# Fitting a nanobody to a DUF2829 protein

A methionine sits at the end of one of this target's strands, close to a histidine and a short distance from a loop bearing a phenylalanine. The target is a DUF2829 domain-containing protein from Hyphomicrobiales, and the binder is a nanobody. Every structure here is a computed model, and every outcome is a prediction drawn from those models.

Target sequence: MITSHEAIKAVREGHRIARSGWNGKGMYVYRYDVEGFKPVLVICTASGAHQMGWVFSQDDIFSDDWEIIQ

Starting nanobody: QVQLQESGGGLVQAGGSLRLSCAASGNISSIYGMGWYRQAPGKEREFVASIEWSGSTNYADSVKGRFTISRDNAKNTVYLQMNSLKPEDTAVYYCAVLGESRGADYEPRIYWGQGTQVTVSS

Numbering runs sequentially along each chain, without an antibody scheme. Swaps are always in the nanobody, whose binding loops are CDR1, CDR2 and CDR3. Each design is built on the baseline, the best sequence so far, and its swaps carry forward only if it scores above that baseline.

## CDR3 and the target's strands

Problem: How does the starting nanobody respond to L98E/R102K/Y106L in CDR3?

Solution: It scores below the baseline. No reliable pose emerges, so only the old contacts are known. Arg102 touched target Ala49, Tyr106's backbone hydrogen-bonded to target His50, and Leu98 lay against target Val34, Phe37 and Met52. Those last three are greasy neighbors that probably suit a charged glutamate poorly.

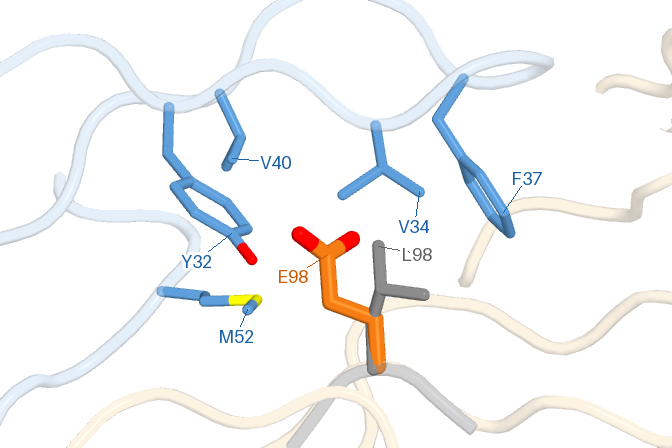
L98E overlaid on the earlier pose near target Val34, Phe37 and Met52, with the old side chain gray, the new one orange and target residues blue. Each close-up shows one of several predicted models, with close polar atoms joined by dashes; some don't hold up in repeat predictions, and the text doesn't count them.

Problem: What happens with S30Q in CDR1 and E100I/Y106S in CDR3?

Solution: The design scores far above the baseline and replaces it. Ser30 had no steady partner, whereas the longer Gln30 rests on target Met52 and hydrogen-bonds to its backbone. Glu100 lay against target Gln51; Ile100 covers His50 and Met52 instead. Ser106 gives up the backbone bond to target His50. Better coverage of the methionine plausibly helps, though the swaps share the credit.

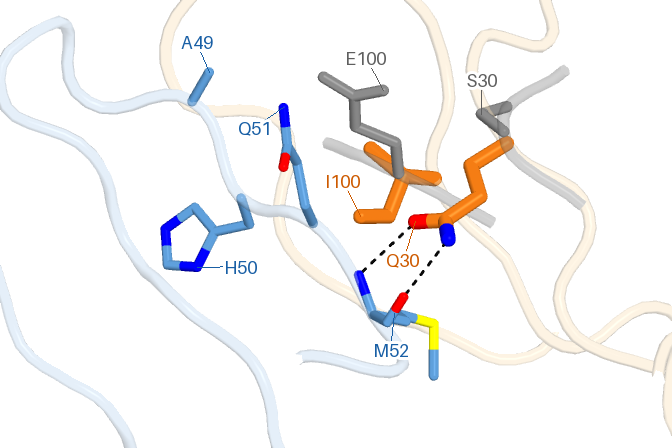
E100I and S30Q beside target His50, Gln51 and Met52.

Problem: How do S50L/E52D in CDR2 fare with P108L in CDR3?

Solution: Far below the baseline, with no dependable pose. Ser50 had hydrogen-bonded to the backbone of target Gly36, which a leucine side chain cannot do, while Glu52 only grazed that loop. Pro108 had nestled against target Tyr32, Val42, His50 and Met52, where its compact ring may be hard to replace.

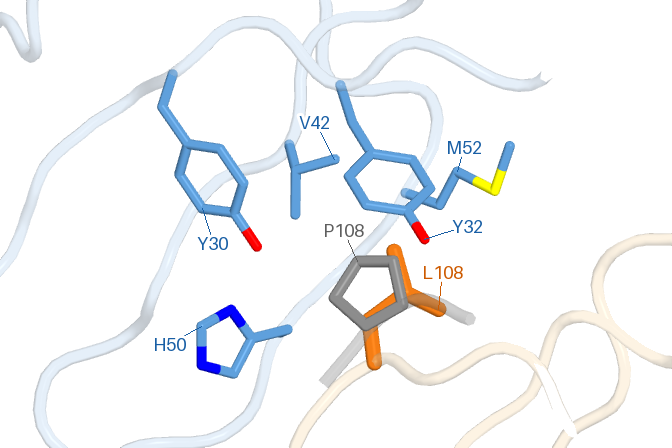
P108L with target Tyr32, Val42, His50 and Met52.

Problem: What about three aromatics, I51W/I100F/P108Y?

Solution: This design scores far below the baseline, and its placement is uncertain. Ile51 in CDR2 scarcely reached target Phe37, but Ile100 and Pro108 both lay against target His50 and Met52. Larger rings might crowd that shared surface.

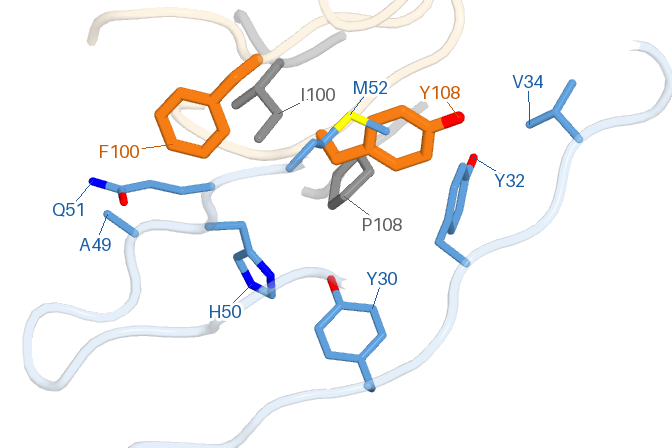
P108Y and I100F overlaid on the earlier pose near target Tyr32, His50 and Met52.

## CDR1, CDR2 and the surface from Phe37 to Met52

Problem: Where does Y32W/N58M/G99A, one swap per loop, land?

Solution: Above the baseline, so all three swaps stay. Trp32 meets the same target residues as the tyrosine did, Val40, Met52 and Gly53, with a broader ring. Met58 trades asparagine's hydrogen bond to the backbone of target Gly36 for packing on Gly36 and Phe37. Ala99, like the glycine, only brushes target Met52. The added nonpolar surface may explain the gain.

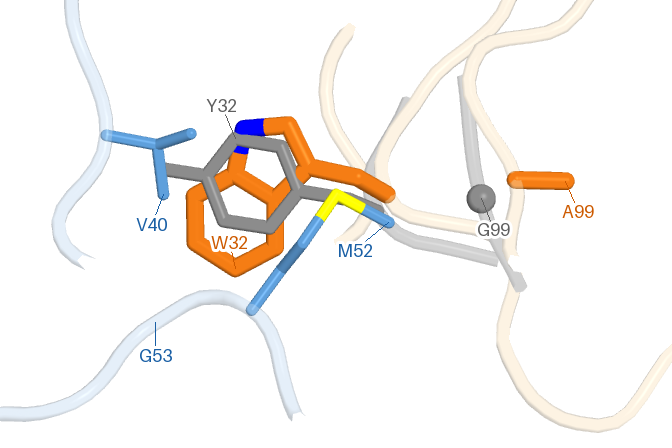
Y32W and G99A near target Val40, Met52 and Gly53.

Problem: What follows from Q30S/W32Y/I100D?

Solution: The result scores far below the baseline. Ser30 loses glutamine's hold on target Met52, while the nanobody's Tyr32 keeps tryptophan's partners. Asp100 gains a hydrogen bond to the backbone of target Met52 but leaves His50. That bond may not repay the cost of putting a charge against methionine.

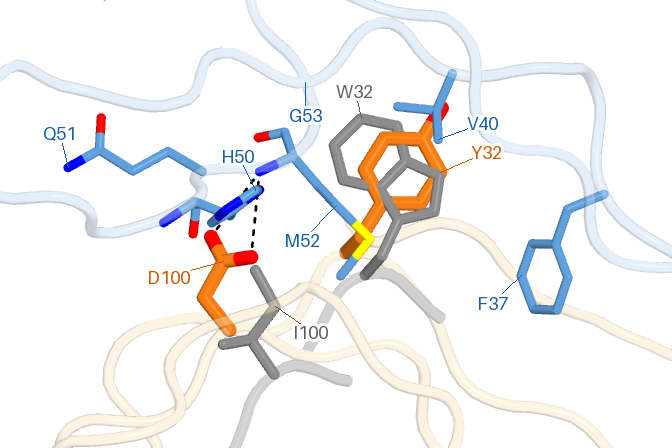
W32Y and I100D beside target Val40, His50, Gln51 and Met52.

Problem: Which way does M34D/S50P/E107Y move the prediction?

Solution: Far below the baseline. Pro50 touches target Gly36 and Phe37 but cannot donate serine's hydrogen bond, and Met58 slips off Phe37. Tyr107 lies on target His50 as glutamate did. Position 34 in CDR1 hardly meets the target with either residue, so any cost there may lie in the nanobody's own fold.

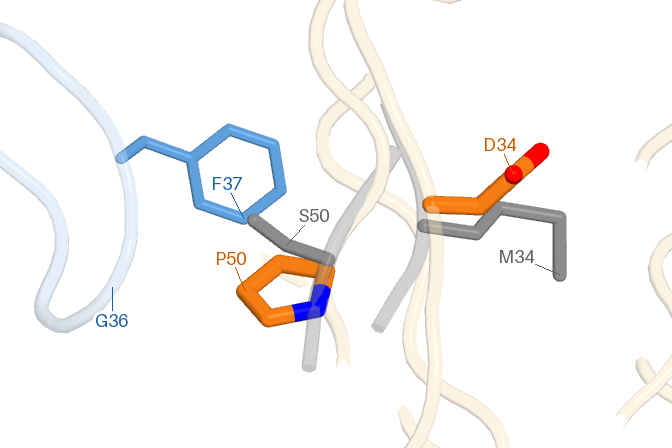
S50P and M34D near target Gly36 and Phe37.

Problem: How does I51F/S106Q/P108F compare?

Solution: It scores far below the baseline. Phe51 remains peripheral, Gln106 adds packing on target Ala49 and a backbone bond with His50, and Phe108 exchanges target His50 for Val40. Meanwhile Gln30 loses its hydrogen bond, and Leu98 leaves target Tyr32 and Met52. The new contacts seem to come at the expense of established ones.

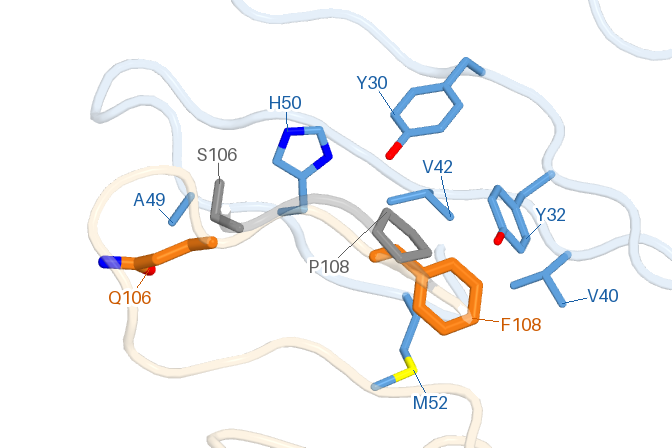
P108F and S106Q among target Tyr32, Val40, Ala49, His50 and Met52.

Problem: What do the polar swaps Q30S/M58N/I100T bring?

Solution: A design that scores far below the baseline. Ser30 barely reaches target Met52, and Thr100 keeps Met52 but loses His50 and Gln51. Asn58 regains its bond to the backbone of target Gly36 while surrendering the packing on Phe37. Thinner coverage at both ends of the site is a likely cause.

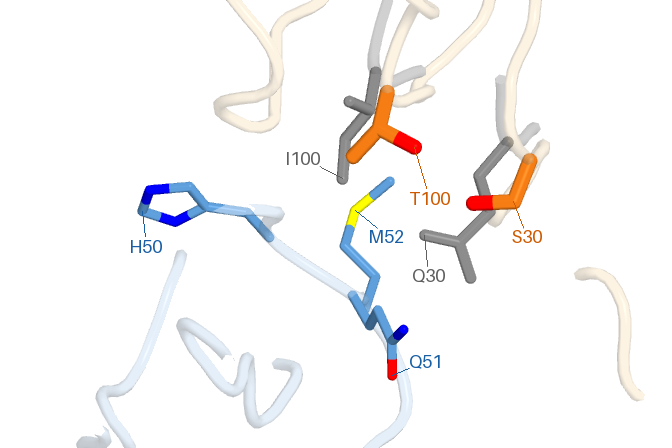
I100T and Q30S beside target His50, Gln51 and Met52.

## CDR3 and the patch around target Val42

Problem: What is predicted for three methionines, S50M/P108M/I110M?

Solution: They score far below the baseline, and the complex cannot be modeled with confidence. The swaps remove Ser50's hydroxyl, Pro108's ring and Ile110's branched side chain, which touched target Val34. Methionine is nonpolar but flexible, and may hold CDR3 in shape less well than proline.

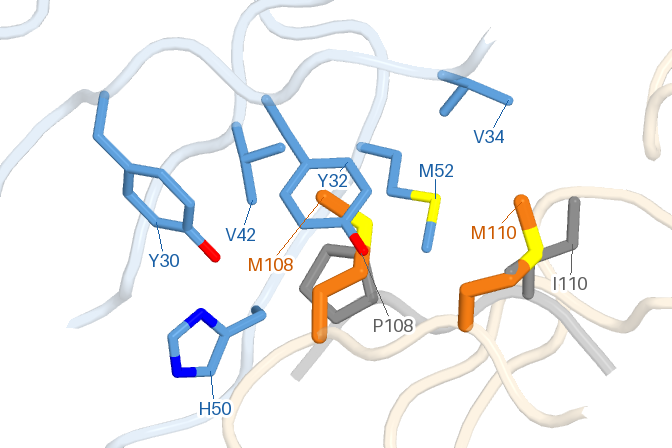
P108M and I110M near target Tyr32, Val34, Val42 and Met52.

Problem: How does the nanobody fare with W32Y/M58N/P108I?

Solution: Again it scores far below the baseline, without a trustworthy pose. Tyr32 and Asn58 both featured in earlier, well-defined complexes, which casts suspicion on replacing the proline that lay against target Val42 and Met52.

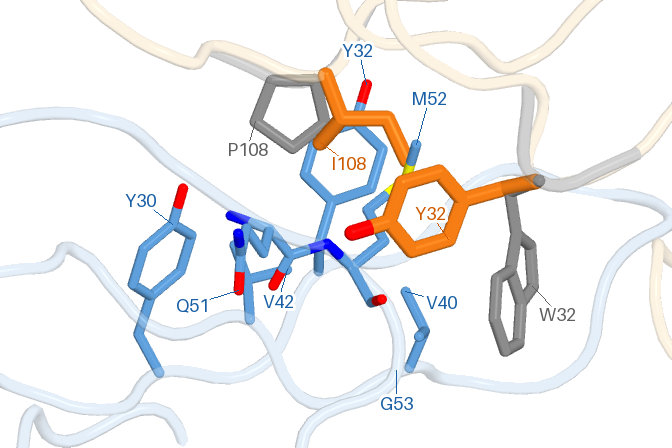
P108I and W32Y overlaid on the earlier pose near target Val40, Val42 and Met52.

Problem: And P108I in different company, as S56P/A99L/P108I?

Solution: This also scores far below the baseline. Here Ile108 does find a place, keeping target Tyr32, Val42 and Met52 but losing His50. Pro56 and Leu99 lose the faint contacts of their predecessors, and Gln30 comes off target Met52. Isoleucine can evidently fit, though these swaps together may shift the surrounding loops.

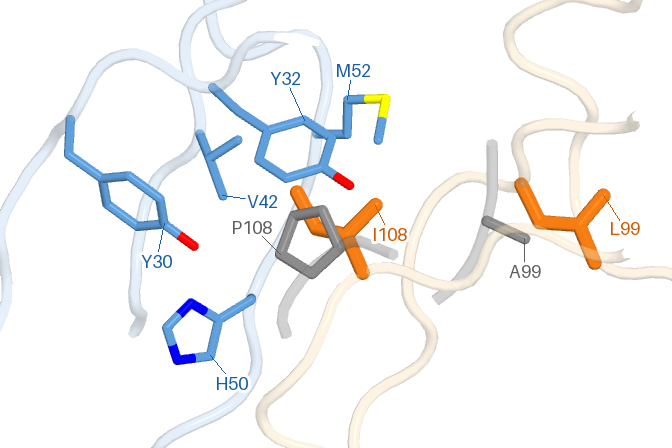
P108I and A99L near target Tyr32, Val42, His50 and Met52.

## Around the target's Phe37 loop

Problem: What is the effect of G33Y/E52D/L98I?

Solution: The design scores far below the baseline. In CDR1, Tyr33 goes well beyond glycine's light touch, packing on target Phe37, Lys38 and Val40 and hydrogen-bonding to the loop's backbone. Ile98 keeps leucine's partners, Asp52 has no steady contact, and Ile110 leaves target Val34. These contacts do not readily explain so large a drop.

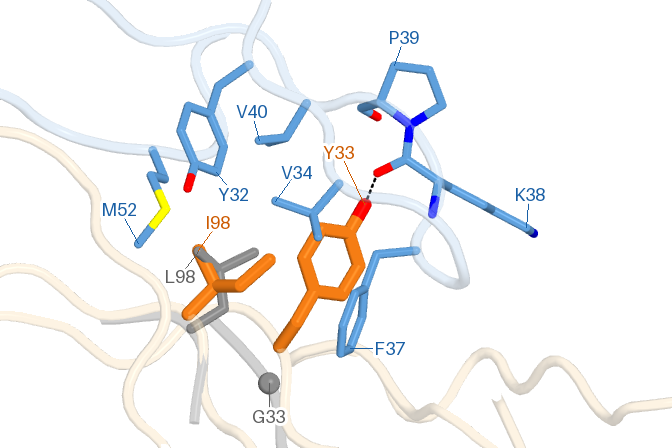
L98I and G33Y with target Val34, Phe37, Lys38 and Val40.

Problem: Where does W32F/G33S/R109Y stand?

Solution: Far below the baseline. Phe32 retains tryptophan's partners with a smaller ring, and Tyr109 in CDR3 is as marginal as the arginine was. Ser33 now presses on target Phe37, while Met58 shifts from Phe37 to Lys38. Reduced ring area or the loss of glycine's flexibility could be responsible.

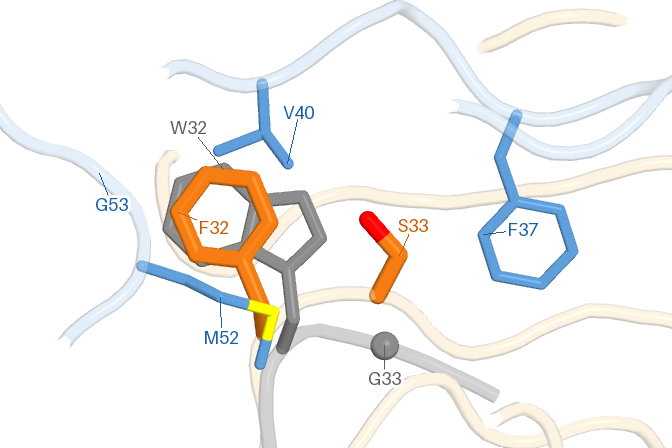
W32F and G33S beside target Phe37, Val40 and Met52.

Problem: What comes of adding bulk through G35L/L98W/I110Y?

Solution: It scores far below the baseline. Leu35 in CDR1 reaches target Phe37, which glycine only skimmed, but Trp98 loses that same residue. Tyr110 stays on target Val34. The framework's Tyr37 switches its hydrogen bond away from the backbone of target Glu35, suggesting that the bulk alters how the loop sits.

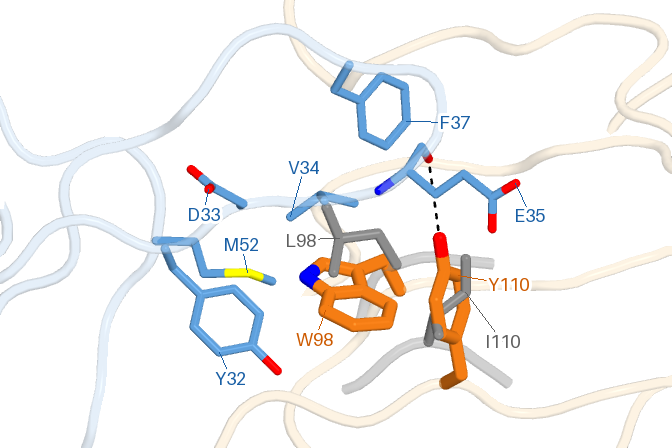
L98W and I110Y near target Val34, Glu35, Phe37 and Met52.

Problem: What if Q30S/W32Y/M58N restores three starting residues?

Solution: The design scores far below the baseline. Ser30 lets go of target Met52, the nanobody's Tyr32 misses target Gly53, and Asn58 exchanges packing on target Phe37 for its old hydrogen bond. Ile100 is still present, so the CDR1 and CDR2 swaps appear to matter as a group.

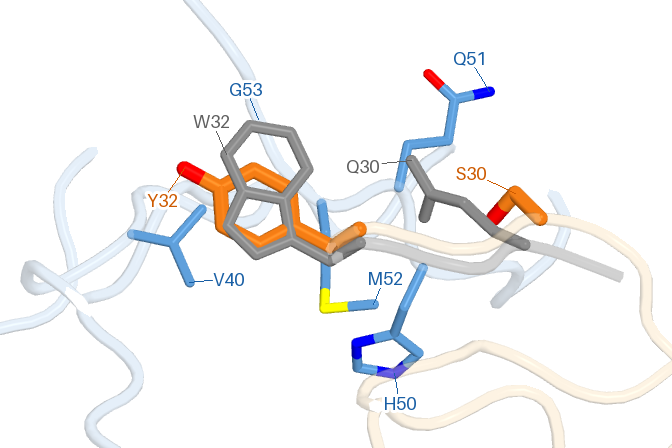
W32Y and Q30S beside target Val40, Met52 and Gly53.

## Target Val34, His50 and their neighbors

Problem: How does G35H/I100R/I110T turn out?

Solution: It scores far below the baseline and yields no convincing pose. Histidine adds bulk where Gly35 lay near target Phe37. Arginine and threonine replace the isoleucines that covered target Met52 and Val34, and their polarity probably suits those surfaces less well.

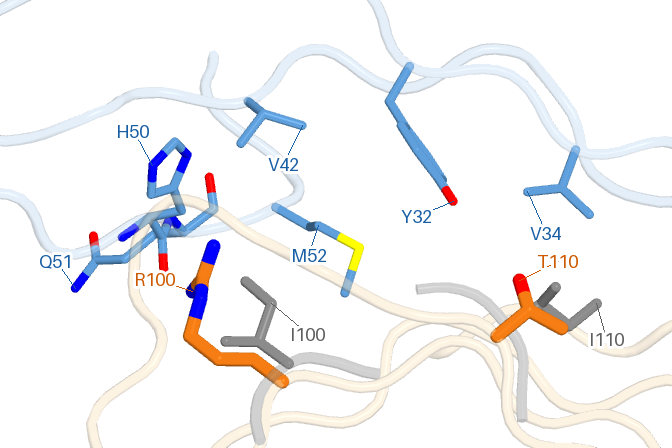
I100R and I110T overlaid on the earlier pose near target Val34, His50 and Met52.

Problem: What does G35N/S56N/R109L do?

Solution: It lands far below the baseline. Asn56 loses serine's slight contact with target Lys38, and Leu109 remains peripheral. Asn35 packs on target Phe37, while Met58 loses both Gly36 and Phe37. As with leucine and histidine, a side chain at position 35 may take up room the target's loop needs.

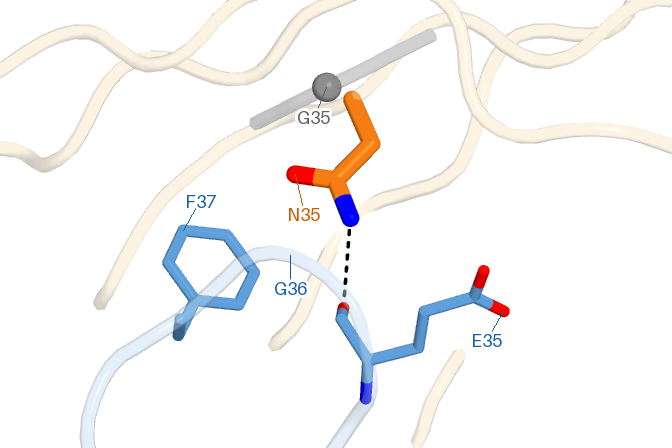
G35N beside target Glu35, Gly36 and Phe37.

Problem: How does D105G/E107K/I110L in CDR3 compare?

Solution: It scores above the baseline and takes its place. Lys107 packs on target His50 as glutamate did, and Leu110 keeps isoleucine's contact with target Val34. Gly105 brushes target Gly48 and His50, where aspartate had no steady partner. Such small contact changes leave the gain unexplained, though removing two negative charges or loosening the loop might contribute.

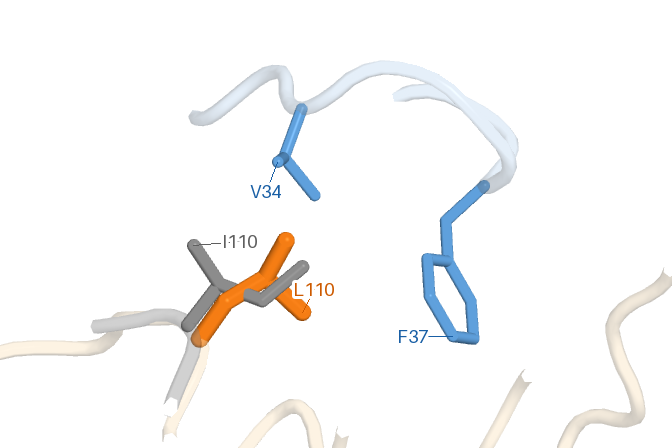
I110L near target Val34 and Phe37.

## What the target wants

That last design is the best overall, scoring far above the starting nanobody with a confidently predicted interface. It carries S30Q/Y32W/N58M/G99A/E100I/D105G/Y106S/E107K/I110L.

Final nanobody: QVQLQESGGGLVQAGGSLRLSCAASGNISQIWGMGWYRQAPGKEREFVASIEWSGSTMYADSVKGRFTISRDNAKNTVYLQMNSLKPEDTAVYYCAVLAISRGAGSKPRLYWGQGTQVTVSS

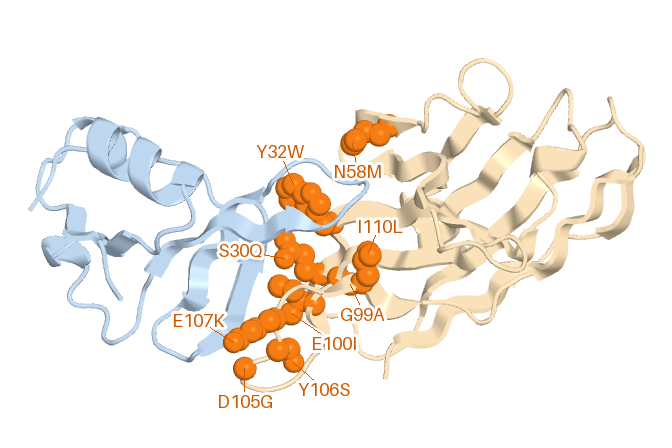
The whole final complex, with the target pale blue, the nanobody pale orange and side chains that differ from the start as orange spheres.

Because swaps always came in threes, these preferences are inferred from combinations. The predictions favor surrounding target Met52 with nonpolar side chains: a broad tryptophan at nanobody position 32, leucine at 98, isoleucine at 100 and a compact proline at 108. Gln30 adds a hydrogen bond to the methionine's backbone. On either side, Lys107 lies on target His50 and Leu110 covers target Val34.

At the target's Phe37 loop, the models favor packing from Met58 and the framework's Phe47, with Ser50 and Tyr37 donating hydrogen bonds to the target backbone. Nanobody positions 33 and 35 appear best left as glycine.

The changes to avoid, on these predictions, are replacing Pro108 or Ser50, shrinking Gln30 or Trp32, and putting charge or a large ring at 98 or 100. Extra contacts are no guarantee of stronger predicted binding, especially when they displace those around target Met52 and Phe37.